Student: The target is a TIGR02646 family protein.

Target sequence: MLSQLVKEQAGLCAYTLKQIVHRDGKWQAHIEHILPRSQHDADSSVSWTNLLACVPQPGGACEYGAVRKSAYDPAQNPFVSPTMRGLAVHFRFRENGEIEGLTPEAVDTSAPGVLNLNHIALVNDRGAKILSALGRRPSAAAARRRAEELRKPDRSGNMEPYCEAVAQVLEVYAIRLERKAARIGGAKRR

Starting minibinder: MKILSEEAIKEKERIYYKYKEDLKKAKTEKEKKQVFLNYLIAREKFKKENGGDPQGEAAEYLAEN

In silico complex, binder last:
């Protein structure tokens, strides 16, 4: 069950996009219930659409992600799952590694009392990946190609940690370069 | 990105909690949308005042509205 979830998630934690490491024959992740078991019947709690693989391993302490969410119940409270499908619509990643909600439910989802997605450890990790990508000083075209690559699994079915954060920042960087070039070339569409 | 001072971190949190307080007072969907817009504007102002890069969310919001 956990191995299949990890494979479907391209090796990434569903809420944080941290890499899920396999060490000593065990995934360093647990099965997360979107609708918490303590507040829902057995049928809802075991539905495949309600299950995610999230860091850390079972019983691990963590100040963010699934452990922080705990008994917070999306059936009764605002929530937008920050899985890959929803990220671009509901969240903006900043160059400094912060994540910001673009919708009211996304603002609440990322807040300290829910997923705490701007915990300093996550901000620093995302920021480091972003800094590495921007430090290459790519052309607009190269940045767009890299963003596309980041959104697809590699040959092993894995994606890079924090892939959407890096991809979004690269796209904004490319747009800024393109806008500068378009000013030299004439009128812009308004 | 700039390292935020302790005072700036508290101001960022104050902006969020003021938004939550104002949202509790909103009665209609139109009022709730206005409260959220006010939050986005305050968030943008915070970034400008604290050396943040407003690239993306503020410009995208204005382009869509």

All structures and binding changes here are computed predictions, not measurements.

Does Pro54Trp + Gly56Gln in the binder make its association with the target less stable?

Tutor: No, predicted association becomes more stable, and this variant becomes the baseline. Neither original loop residue has a steady target contact. Gln56 still has none, but Trp54 lies against the target's Glu95, Val172, Tyr173 and Arg176, and the binder shifts. The broad ring plausibly helps, though the substitutions arrive together.

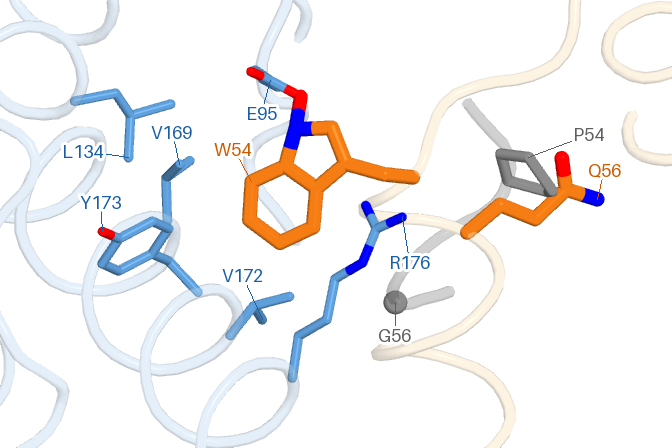
Pro54Trp + Gly56Gln, with old side chains gray, new ones orange, and target residues including Glu95, Val172, Tyr173 and Arg176 blue. Dashes in these pictures mark polar contacts in a single prediction; only those that persist from model to model count as bonds in the text.

Student: Up, down, or flat: binding after Lys47Tyr + Asp53Glu?

Tutor: Up, in the prediction, so both are kept. Lys47, in helix 2, pairs with the target's Glu100 but sits near its positive Arg92 and Arg94. Tyr47 still rests against Arg94 and hydrogen-bonds to Glu100, without that like charge. In the loop, the longer Glu53 trades a salt bridge with target Arg94 for one with Arg176. Either could help, and the pose shifts too.

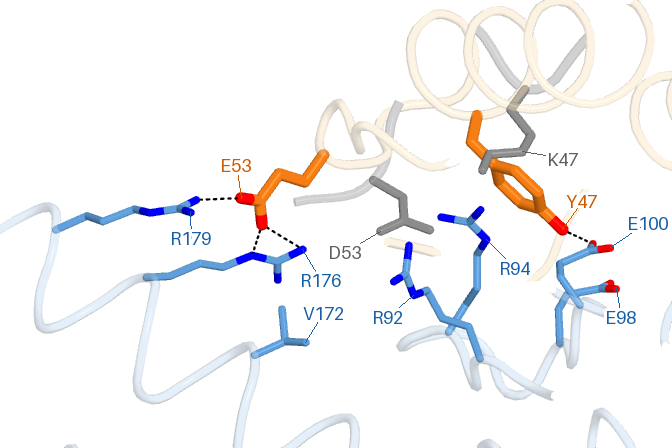
Lys47Tyr + Asp53Glu with target Arg92, Arg94, Glu100 and Arg176.

Student: Weaker or stronger: the binder with Tyr19Trp + Glu53Tyr?

Tutor: Much weaker, as modelled. In helix 1, Trp19 settles against the target's Pro104, Val107 and Asp108, which Tyr19 only grazes. But Tyr53 gives up the salt bridge to target Arg176, a loss that may outweigh the extra packing.

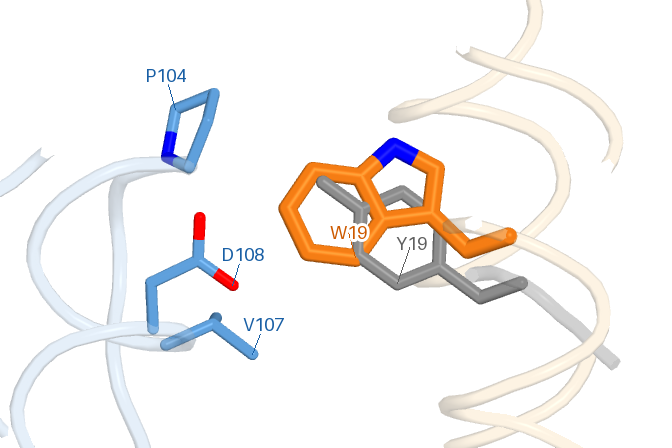
Tyr19Trp with target Pro104, Val107 and Asp108.

Student: Does Tyr19Ile + Tyr47Asn make the association less stable?

Tutor: Yes, far less stable by prediction. It removes two rings, one brushing the target's Pro104, Val107 and Asp108, the other lying against its Arg94 and Glu100. The variant cannot be placed reliably, so its new contacts are unknown.

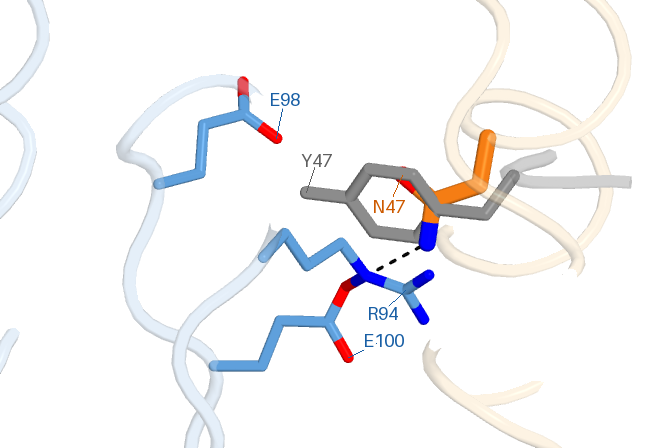
Tyr47Asn with target Arg94, Glu98 and Glu100.

Student: Is binding up, down, or flat after Gly52Leu?

Tutor: About flat, as computed, so glycine stays. Gly52 has no steady partner, while Leu52 touches the target's Asn96 and makes a backbone hydrogen bond to its Arg94. These added loop contacts bring no clear benefit.

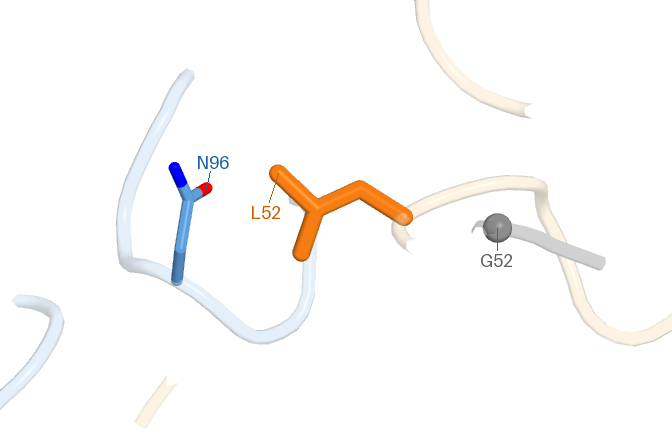
Gly52Leu with target Asn96.

Student: Is the binder weaker or stronger with Glu57Lys?

Tutor: Weaker, the model predicts. Glu57, in helix 3, skims the target's Arg92, Arg94 and Leu102, whereas Lys57 finds no lasting contact. A positive charge may be unwelcome near those arginines. The binder's Lys2, Leu4 and Lys12 also lose contacts.

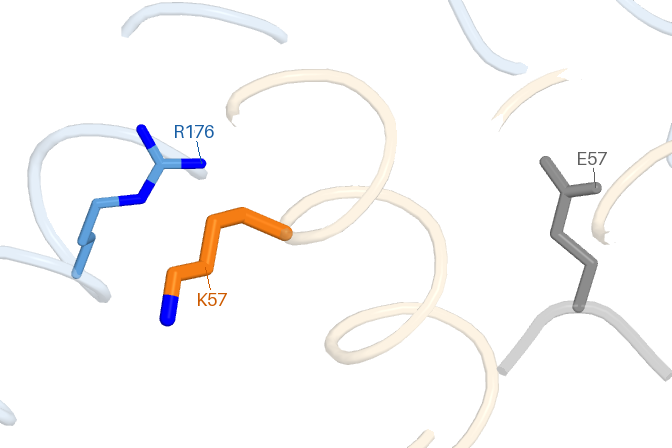
Glu57Lys with target Arg176.

Student: Does Phe36Val + Tyr61Trp destabilize the association?

Tutor: Yes, predicted stability falls sharply, leaving no trustworthy pose. Phe36, in helix 2, covers the target's Leu102, Thr103, Pro104 and Val107, while Tyr61 in helix 3 hardly reaches that patch. Valine is probably too small for this largely nonpolar surface, but the bulkier Trp61 may share the blame.

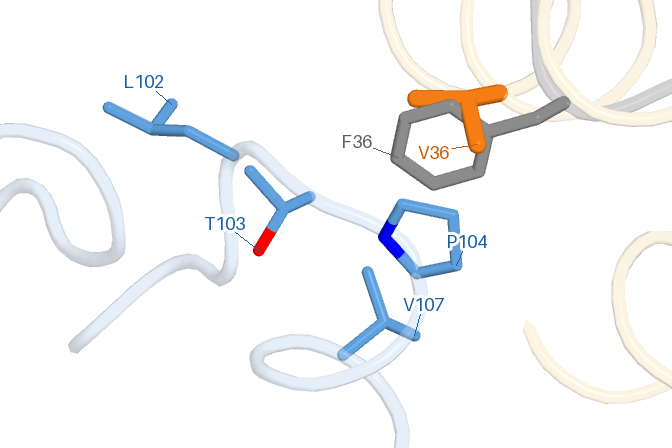
Phe36Val with target Leu102, Thr103, Pro104 and Val107.

Student: Up, down, or flat after Tyr39Phe + Glu53Ala?

Tutor: Predicted binding goes down. Phe39 in helix 2 keeps tyrosine's contact with target Val107, but Ala53 cannot form the salt bridge to target Arg176. That again suggests the acid matters, although the missing hydroxyl could contribute. The binder also shifts and loses contacts near its N-terminus.

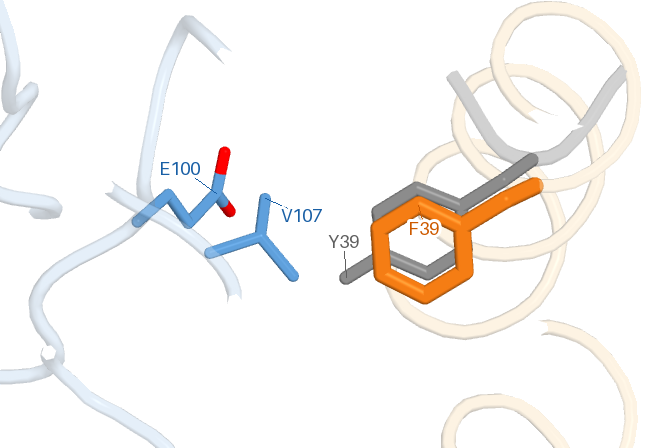
Tyr39Phe with target Glu100 and Val107.

Student: Weaker or stronger with Leu4Ile + Tyr19Met?

Tutor: Far weaker, by prediction. In the baseline, Leu4 in the opening loop leans on target Glu98, and Tyr19 lightly touches the helix around target Val107. The variant has no dependable pose, and those modest contacts do not explain so large a drop.

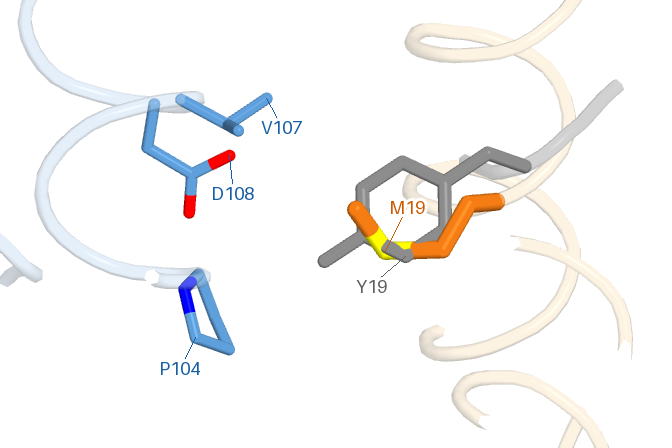
Tyr19Met with target Pro104, Val107 and Asp108.

Student: Does Glu57Trp make the complex less stable?

Tutor: Yes, it is expected to be less stable. Trp57 loses glutamate's light contacts with the target's Arg92, Arg94 and Leu102 and establishes nothing steady in return. Perhaps the double ring fits poorly here.

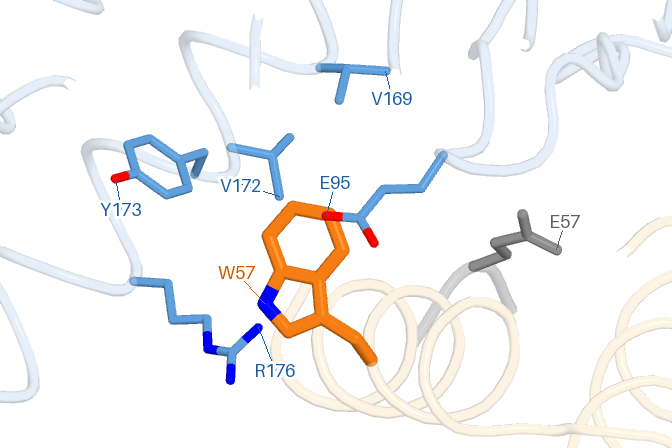
Glu57Trp with target Glu95, Val172, Tyr173 and Arg176.

Student: Does binding go up, go down, or stay flat with Glu57Tyr?

Tutor: Up, as modelled, and Tyr57 joins the baseline. It packs against the target's Arg92 and Leu102, which glutamate only skims. Its single ring seems to fit between arginine and leucine in a way that neither lysine nor tryptophan manages.

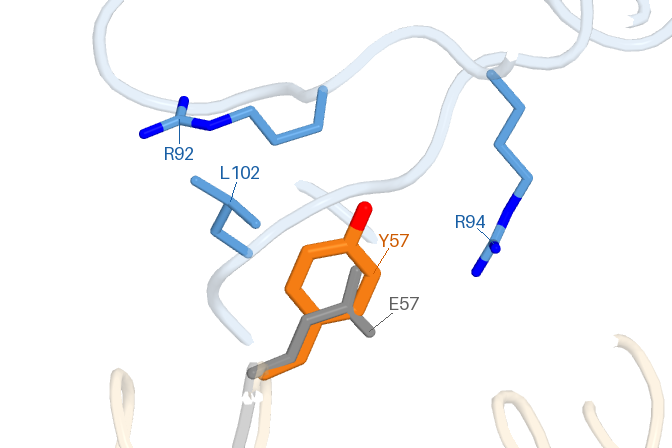
Glu57Tyr with target Arg92, Arg94 and Leu102.

Student: Weaker or stronger: the binder with Tyr16Phe?

Tutor: Much weaker in the prediction. Both rings, in helix 1, contact the target's Val107 and Ala111, but only tyrosine hydrogen-bonds to its Asp108. The pose also shifts, and binder Glu44 loses a salt bridge to target Arg94. Since only a hydroxyl is removed, its hydrogen bond likely helps anchor the binder.

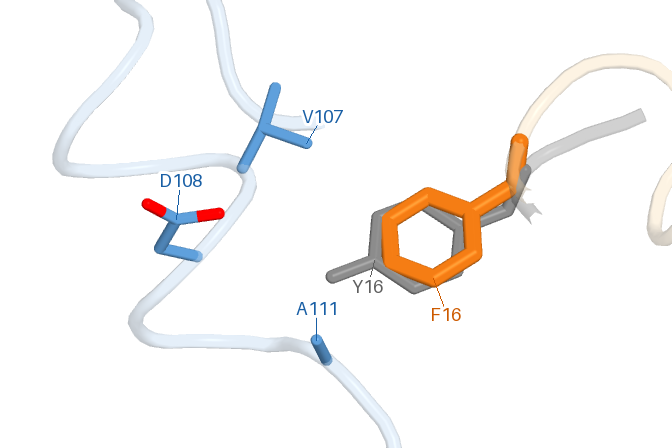
Tyr16Phe with target Val107, Asp108 and Ala111.

Student: Is the association less stable with Phe36Leu + Tyr39Ile?

Tutor: Yes, computed stability drops steeply, and no reliable placement emerges. Both original rings meet target Val107, with Phe36 also spanning target Leu102 to Pro104. The replacements are hydrophobic too, so size and shape probably matter, though their separate effects are unknown.

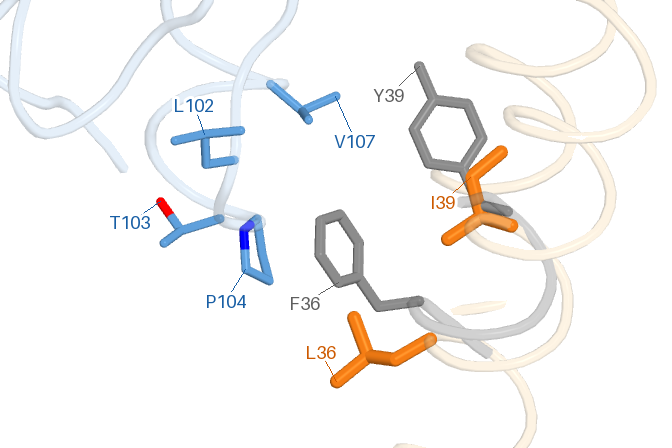
Phe36Leu + Tyr39Ile with target Leu102, Thr103, Pro104 and Val107.

Student: Up, down, or flat: binding after Gln56Gly?

Tutor: Up, by prediction, so the baseline regains its original glycine. Neither residue holds a target contact. Binder Glu53 now packs against target Arg176, while binder Glu44 loses its bridge to Arg94. Glycine may let the loop settle better, which suggests Trp54 drives the earlier gain.

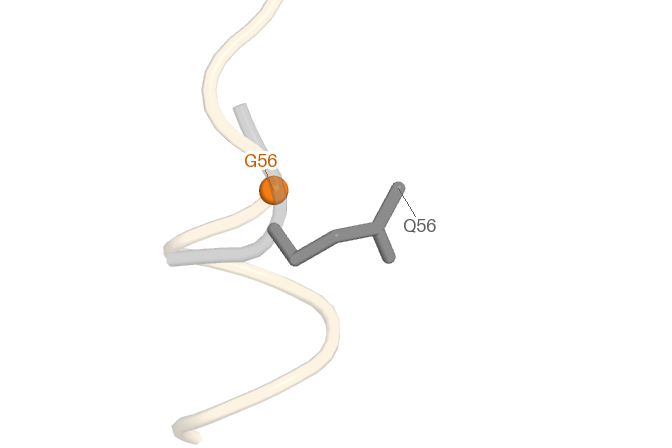
Gln56Gly, with no target residue near enough to draw.

Student: Does Met1Gln leave the binder weaker or stronger?

Tutor: Weaker, as computed. At the binder's N-terminus, Met1 touches target Asn96. Gln1 keeps that contact, adds target Glu95 and hydrogen-bonds to Arg94, so the contacts do not account for the decline.

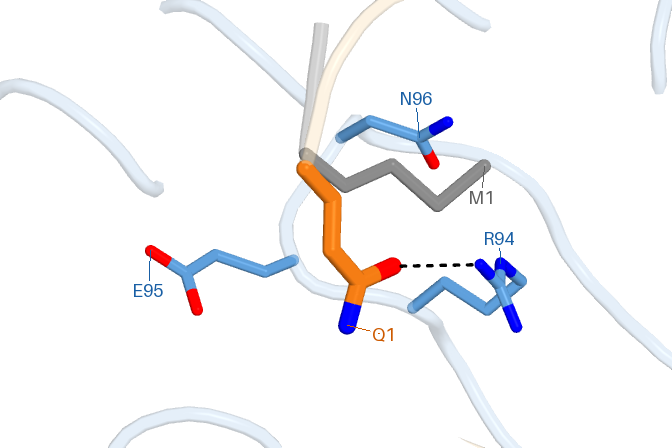
Met1Gln with target Arg94, Glu95 and Asn96.

Student: Does Tyr47Glu + Gln55Tyr make the association less stable?

Tutor: Yes, far less stable in the model. Tyr47 lies across the target's Arg94, Glu98 and Glu100, now hydrogen-bonding to Glu98. Glu47 gains a salt bridge to Arg94 but loses the Glu98 contacts and brings negative charge near Glu100, plausibly a poor trade. In the loop, Tyr55 meets target Arg92 and Arg94, where glutamine only grazes Arg94, but its effect cannot be separated.

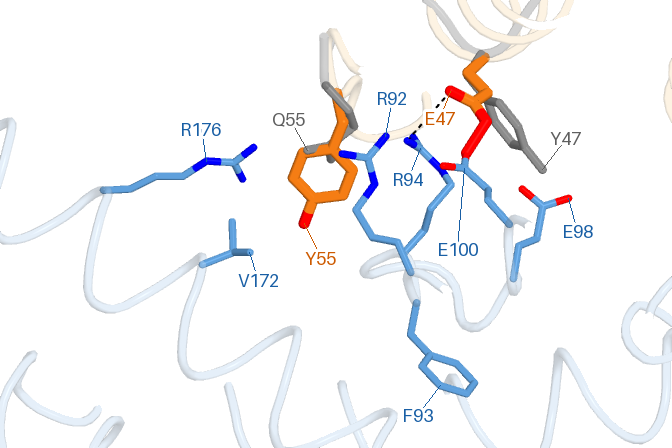
Tyr47Glu + Gln55Tyr with target Arg92, Arg94, Glu98 and Glu100.

Student: Which design is best overall?

Tutor: The one carrying Lys47Tyr + Asp53Glu + Pro54Trp + Glu57Tyr. It is predicted to bind far better than the start, with a confidently modelled interface.

Final sequence: MKILSEEAIKEKERIYYKYKEDLKKAKTEKEKKQVFLNYLIAREKFYKENGGEWQGYAAEYLAEN

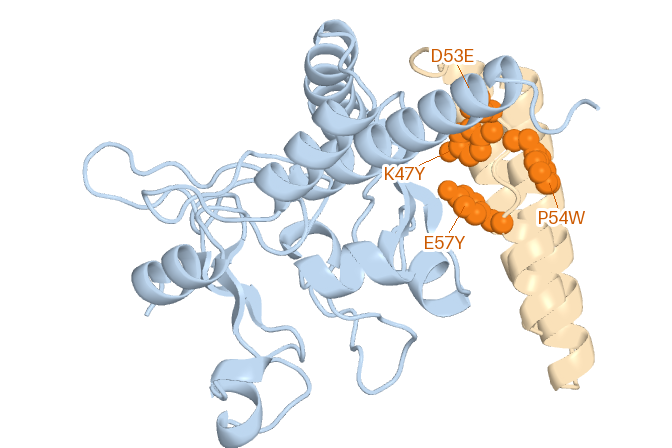
The final complex, with the target pale blue, the binder pale orange, and side chains that differ from the start as orange spheres.

Student: What does this target want from a binder?

Tutor: The predictions favor aromatic rings at binder positions 16, 36 and 39 around target Val107, with Tyr16's hydroxyl reaching Asp108. The binder's Lys12, Lys20 and Arg43 pair with the target's Glu98, Asp108 and Glu100, respectively, though no variant tests them.

Near the target's arginines, they favor Tyr47 against Arg94, Tyr57 against Arg92 and Glu53 paired with Arg176, although the evidence for 47 and 53 comes from double substitutions. The binder's loop does best with Gly56, and Trp54 is retained, though its early packing is not among the final steady contacts.

They argue against removing the hydroxyl at 16 or putting lysine or tryptophan at 57 and, less directly, against replacing Tyr19, Phe36, Tyr47 or Glu53. Extra contacts alone, as at positions 1 and 52, do not ensure better predicted binding.